Student: The target is a YaaA family protein: MKTIILIPPSEGKAEGGHNTPLKAVSGITADLIEAIKDADPKKLYGLKEKALEKAIATNKEVLNSETMPAIERYTGVVYDAIDYQTLKNKSDFDKKVSIVSGLFGLVSPTDLIPNYRLKIDKLKAAKLWIDSNSEQLKDKFVIDLLPQAHRKAVKYENGIEVEFVLKKAGKKMPAGHQGKHIKGRFVRWLIENNITDPKQFKDFEEDGYKWTGEVFLKEV

The starting minibinder is: VLVVYEFDVSVEGLTPAQRRELQNLAENLIREGGSDVELLPSGNPNINRYRASKEVPDDDDSIFAQLQDFAFVERWLKDVARRTARANQ

All structures and binding outcomes here are computed predictions, not measurements.

Is mutating the binder's Asn28 to Tyr deleterious to binding?

Tutor: Yes, it is predicted to be deleterious. Asn28, in helix 1, rests against target Gly12. Tyr adds a hydrogen bond to that backbone and reaches target Gly76, but binder Glu32 stops packing against target Lys180. The bulky ring may disturb its neighbor.

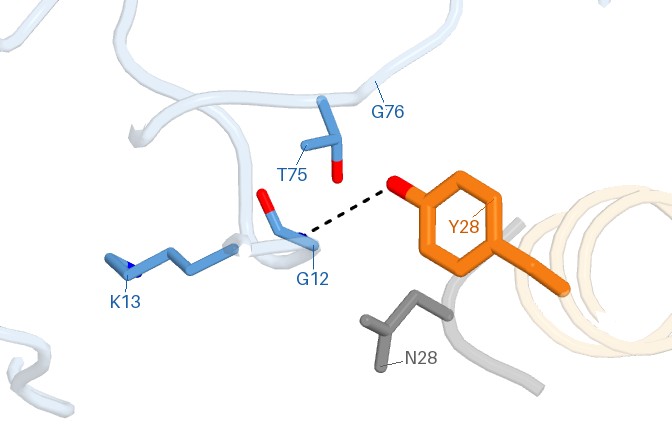
Asn28 to Tyr, with the old side chain gray, the new one orange, and target residues, including Gly12 and Gly76, blue. These views use one predicted model apiece and draw its polar contacts as dashes; only those that persist from model to model count as bonds in the text.

Student: Estimate whether Leu29 to His improves, impairs, or maintains binding.

Tutor: It likely maintains binding. His keeps the backbone hydrogen bond to target His177, lies against target Gly76, Val77 and His177, and bonds to the Val77 backbone. The extra contacts bring no clear benefit, so Leu stays.

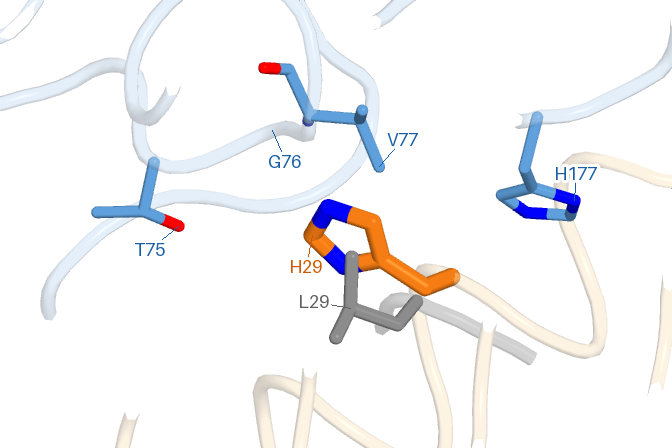
Leu29 to His, beside target Gly76, Val77 and His177.

Student: Is Glu32 to His predicted to improve on the running best?

Tutor: No, it is a predicted step backward. Glu32 makes a salt bridge and a backbone hydrogen bond with target Lys180. His exchanges these for contact with target Glu11 and Gly12, which probably cannot replace the charge pairing.

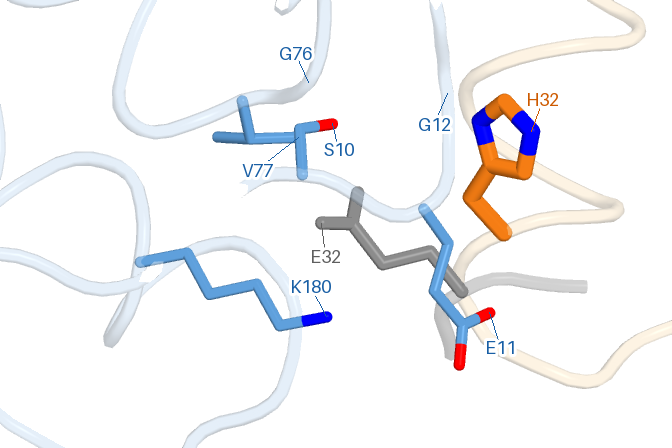
Glu32 to His, near target Glu11, Gly12 and Lys180.

Student: Evaluate Asp60 to Pro together with Phe64 to Trp against the running best.

Tutor: The pair is predicted to outperform it by a wide margin and becomes the running best. In helix 2, Phe64 has no stable target contact, whereas the larger Trp reaches target Leu166, Lys168 and Val220. Binder Asp61 also gains a salt bridge to target Lys171. Neither Asp60 nor Pro60 steadily touches the target, though Pro might influence the helix's shape. This trial cannot apportion the credit.

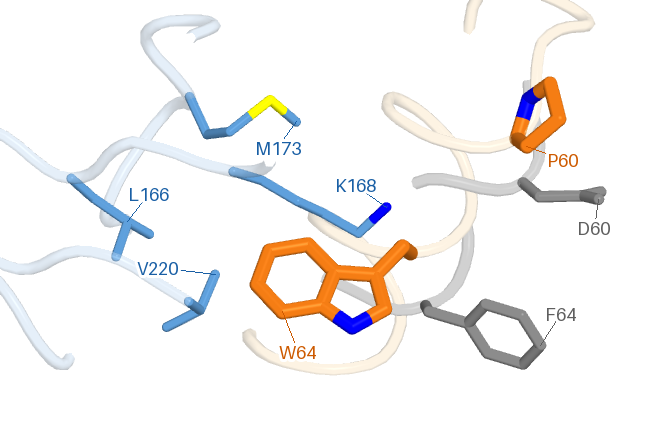
Phe64 to Trp and Asp60 to Pro, with target Leu166, Lys168 and Val220.

Student: Does the Val11 to Leu variant retain less affinity than the running best?

Tutor: No, its predicted affinity is about the same. This binder loop position makes no lasting target contact with either side chain, and Val stays.

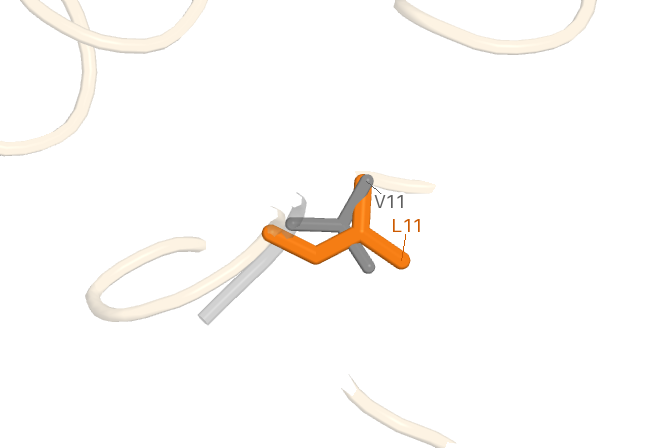
Val11 to Leu, with no target residue near enough to draw.

Student: Is Asn28 to Asp deleterious to binding?

Tutor: No, it is predicted to be advantageous, and it is carried forward. Asp keeps the contact with target Gly12, adds target Glu11, and forms a salt bridge with target Arg117. Binder Leu29 also meets target Val77. Adding negative charge without bulk plausibly suits this spot better than the Tyr ring does.

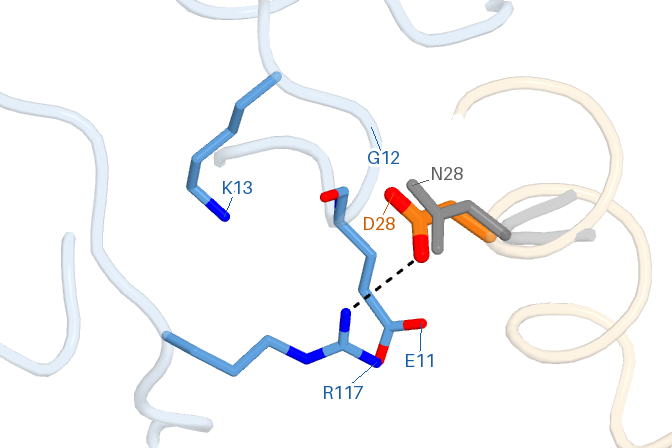
Asn28 to Asp, with target Glu11, Gly12 and Arg117.

Student: Would you expect Phe72 to Asp to improve, impair, or maintain binding?

Tutor: It is expected to impair binding severely. Phe72, in helix 2, nestles among target Val77, His177, Gln178 and His181, while Asp only grazes Gln178. Binder Leu29, Glu32 and Ala65 lose contacts too. A short, charged side chain probably cannot cover the surface that the ring buries.

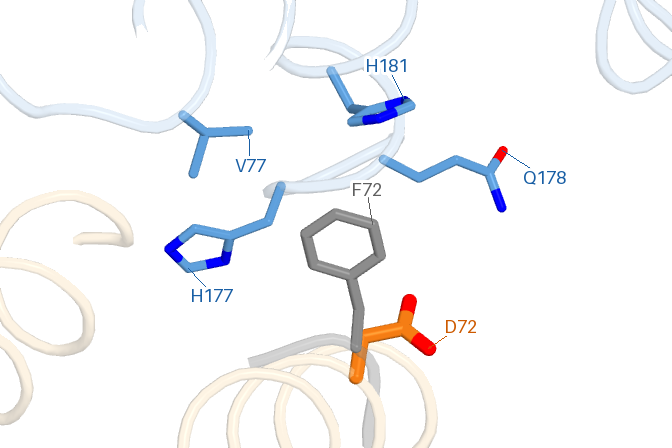
Phe72 to Asp, facing target Val77, His177, Gln178 and His181.

Student: Is the Glu32 to Phe variant an improvement on the running best?

Tutor: No, it is modelled as a step backward. Phe touches target Glu11 and Arg117 but gives up the salt bridge to target Lys180, and binder Asp28 loses its bridge to Arg117. Both replacements of Glu32 suggest that its negative charge matters.

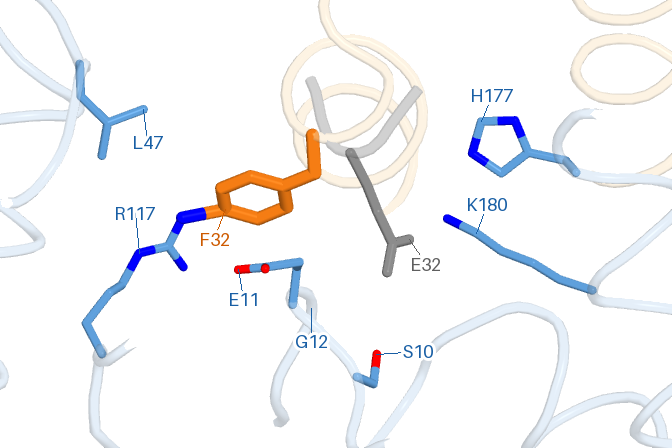
Glu32 to Phe, near target Glu11, Arg117 and Lys180.

Student: How does Asp61 to Ile with Phe72 to Tyr compare with the running best?

Tutor: It probably matches it, and neither mutation is kept. Ile61, in helix 2, trades a salt bridge with target Lys168 for packing against target Lys168 and Lys171, while binder Asp59 pairs with Lys171. Tyr72 loses target Val77 but holds His177, Gln178 and His181, so it seems to preserve much of Phe's role.

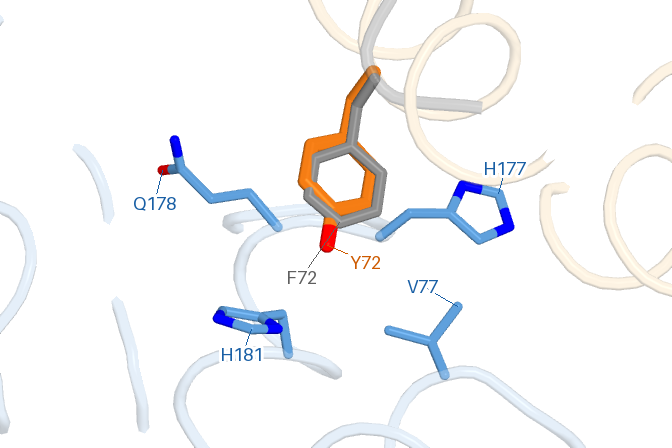
Phe72 to Tyr, with target Val77, His177, Gln178 and His181.

Student: Does Asp61 to Gln leave the binder with less affinity?

Tutor: No, computed binding is about the same, so Asp stays. Gln loses the salt bridge but lies along target Lys168, Ala169, Lys171 and Met173. Binder Asp59 again pairs with target Lys171, which may compensate.

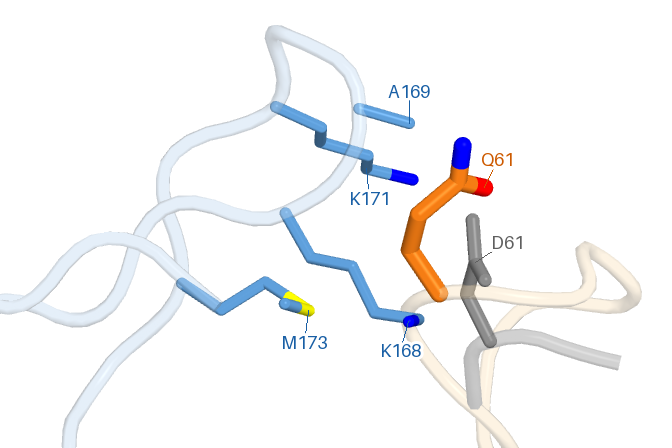
Asp61 to Gln, alongside target Lys168, Ala169, Lys171 and Met173.

Student: Is Leu29 to Thr deleterious to binding?

Tutor: No, it is advantageous in the prediction and joins the running best. Thr keeps the packing and backbone hydrogen bond with target His177 but drops Leu's contact with target Val77. The bridge from binder Asp28 to target Arg117 also disappears. These contacts do not explain the gain.

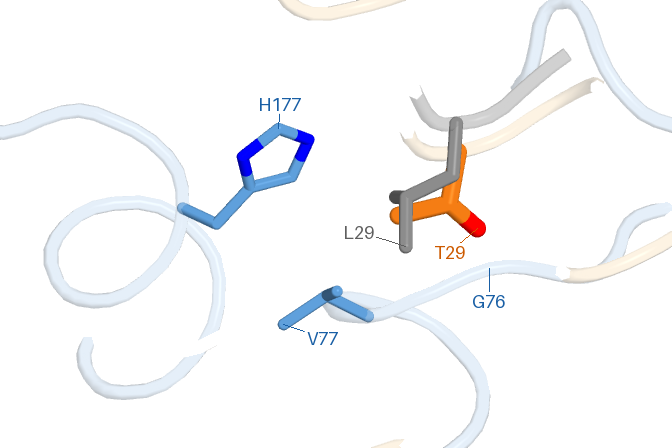
Leu29 to Thr, beside target Gly76, Val77 and His177.

Student: Estimate whether Gly43 to Asp with Trp64 to Phe improves, impairs, or maintains binding.

Tutor: The pair likely maintains binding and is not adopted. Binder loop position 43 has no stable target contact either way, and Phe64 gives up Trp's contacts with target Lys168 and Val220. That cautions against crediting Trp alone for the large gain it shares with Pro60.

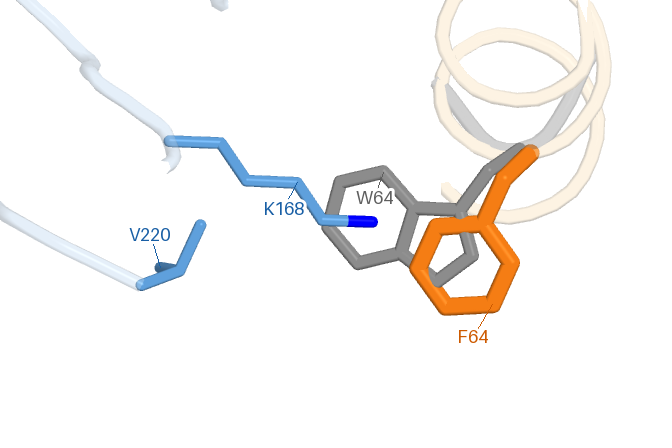
Trp64 to Phe, with target Lys168 and Val220.

Student: Is Asn24 to Leu with Asp36 to Asn an improvement?

Tutor: No, it is predicted to be roughly equal, so the running best stands. In helix 1, Asn24 hydrogen bonds to target Glu15 and Lys54, whereas Leu simply leans on Glu15. Binder position 36, on a strand, has no steady partner before or after. Those hydrogen bonds may contribute little, perhaps because water competes for them.

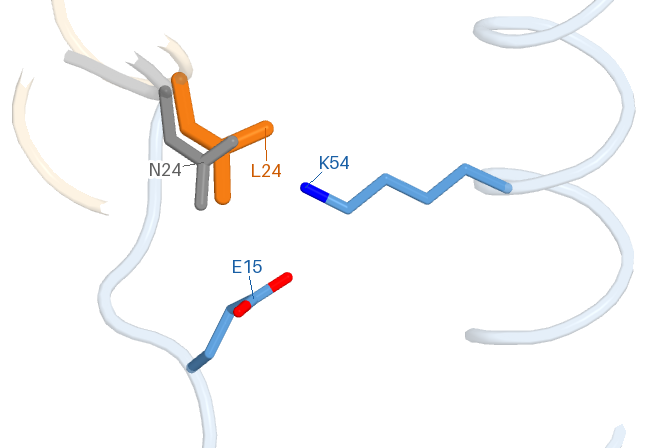
Asn24 to Leu, near target Glu15 and Lys54.

Student: Evaluate how Ala65 to Val with Phe72 to Leu affects this binder.

Tutor: It probably matches the running best, which stays unchanged. In helix 2, Ala65 touches target Pro174, while Val meets target Lys168 and Met173. Leu72 keeps target His177 and Gln178 but loses Val77 and His181. Binder Asp28 and Asp59 gain salt bridges. A nonaromatic hydrophobic residue thus seems tolerable at 72, at least alongside Val65.

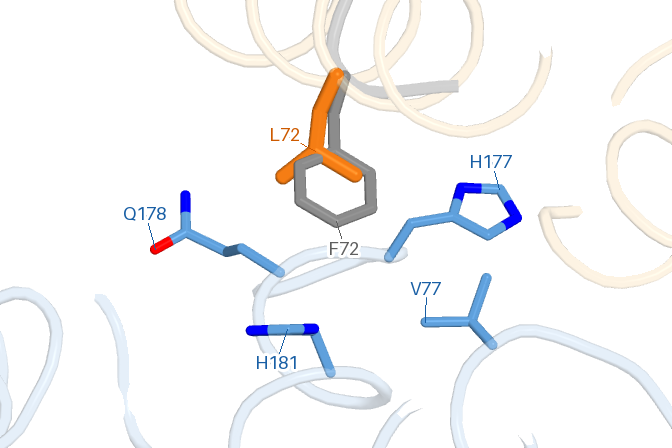
Phe72 to Leu, facing target Val77, His177, Gln178 and His181.

Student: Does the variant with Phe72 to His and Arg83 to Trp retain less affinity than the running best?

Tutor: Yes, it is predicted to retain far less. The mutations replace Phe72's hydrophobic ring and remove the charge that pairs Arg83, also in helix 2, with target Asp80. The variant cannot be placed reliably on the target, so its contacts are unknown. Either mutation, or both, could be responsible.

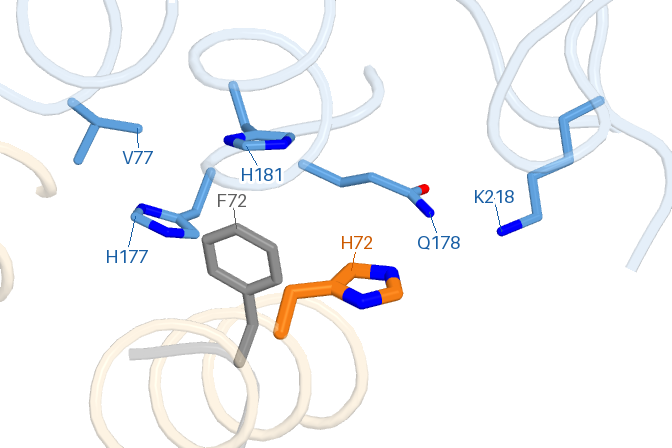
Phe72 to His, with target Val77, His177, Gln178 and His181.

Student: Is Arg20 to Leu deleterious to binding?

Tutor: No, it is predicted to be neutral and is not kept. Arg20, in helix 1, only brushes target Glu15, and Leu has no lasting contact. Binder Asn24 loses its hydrogen bond to Glu15, while binder Trp64 gains target Leu166. Position 20 appears peripheral.

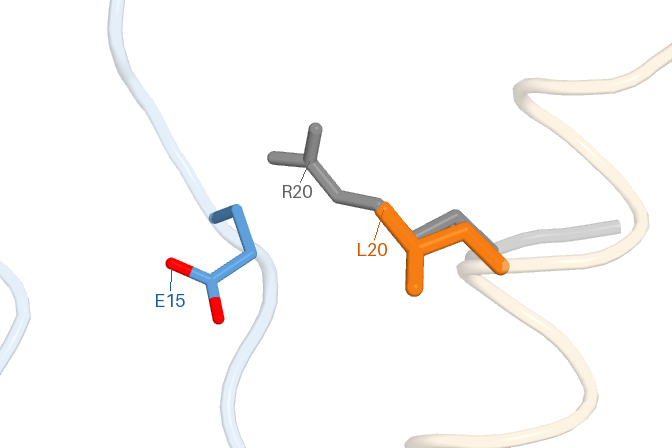
Arg20 to Leu, near target Glu15.

Student: Which design ranks best overall?

Tutor: The one carrying Asn28 to Asp, Leu29 to Thr, Asp60 to Pro and Phe64 to Trp. It is predicted to bind far better than the start, with a confidently modelled interface. Its sequence is: VLVVYEFDVSVEGLTPAQRRELQNLAEDTIREGGSDVELLPSGNPNINRYRASKEVPDDPDSIWAQLQDFAFVERWLKDVARRTARANQ

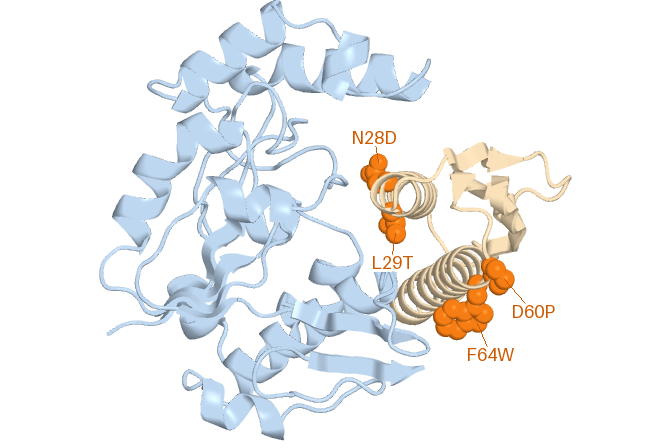
The final complex, with the target pale blue, the binder pale orange, and side chains that differ from the start as orange spheres.

Student: What does this target want from a binder?

Tutor: The predictions favor two helices gathered around target His177, which binder Thr29, Asp69, Phe72 and Val73 all touch. On helix 1, they favor Glu32 to pair with target Lys180, Thr at 29, and a small, acidic Asp28 beside target Gly12, although its bridge to target Arg117 is absent from the final model.

On helix 2, they favor a sizable, largely hydrophobic side chain at 72: Phe, with Tyr or Leu tolerated in paired mutations. Pro60 and Trp64 are favored together, with their separate roles unresolved, while position 61 does not need its charge. Binder Asp69 hydrogen bonds to target His177, and binder Trp76 and Arg83 engage target Asp80, but no trial isolates their importance.

The predictions disfavor Tyr at 28, His or Phe at 32, and above all Asp at 72 or the combination of His72 and Trp83.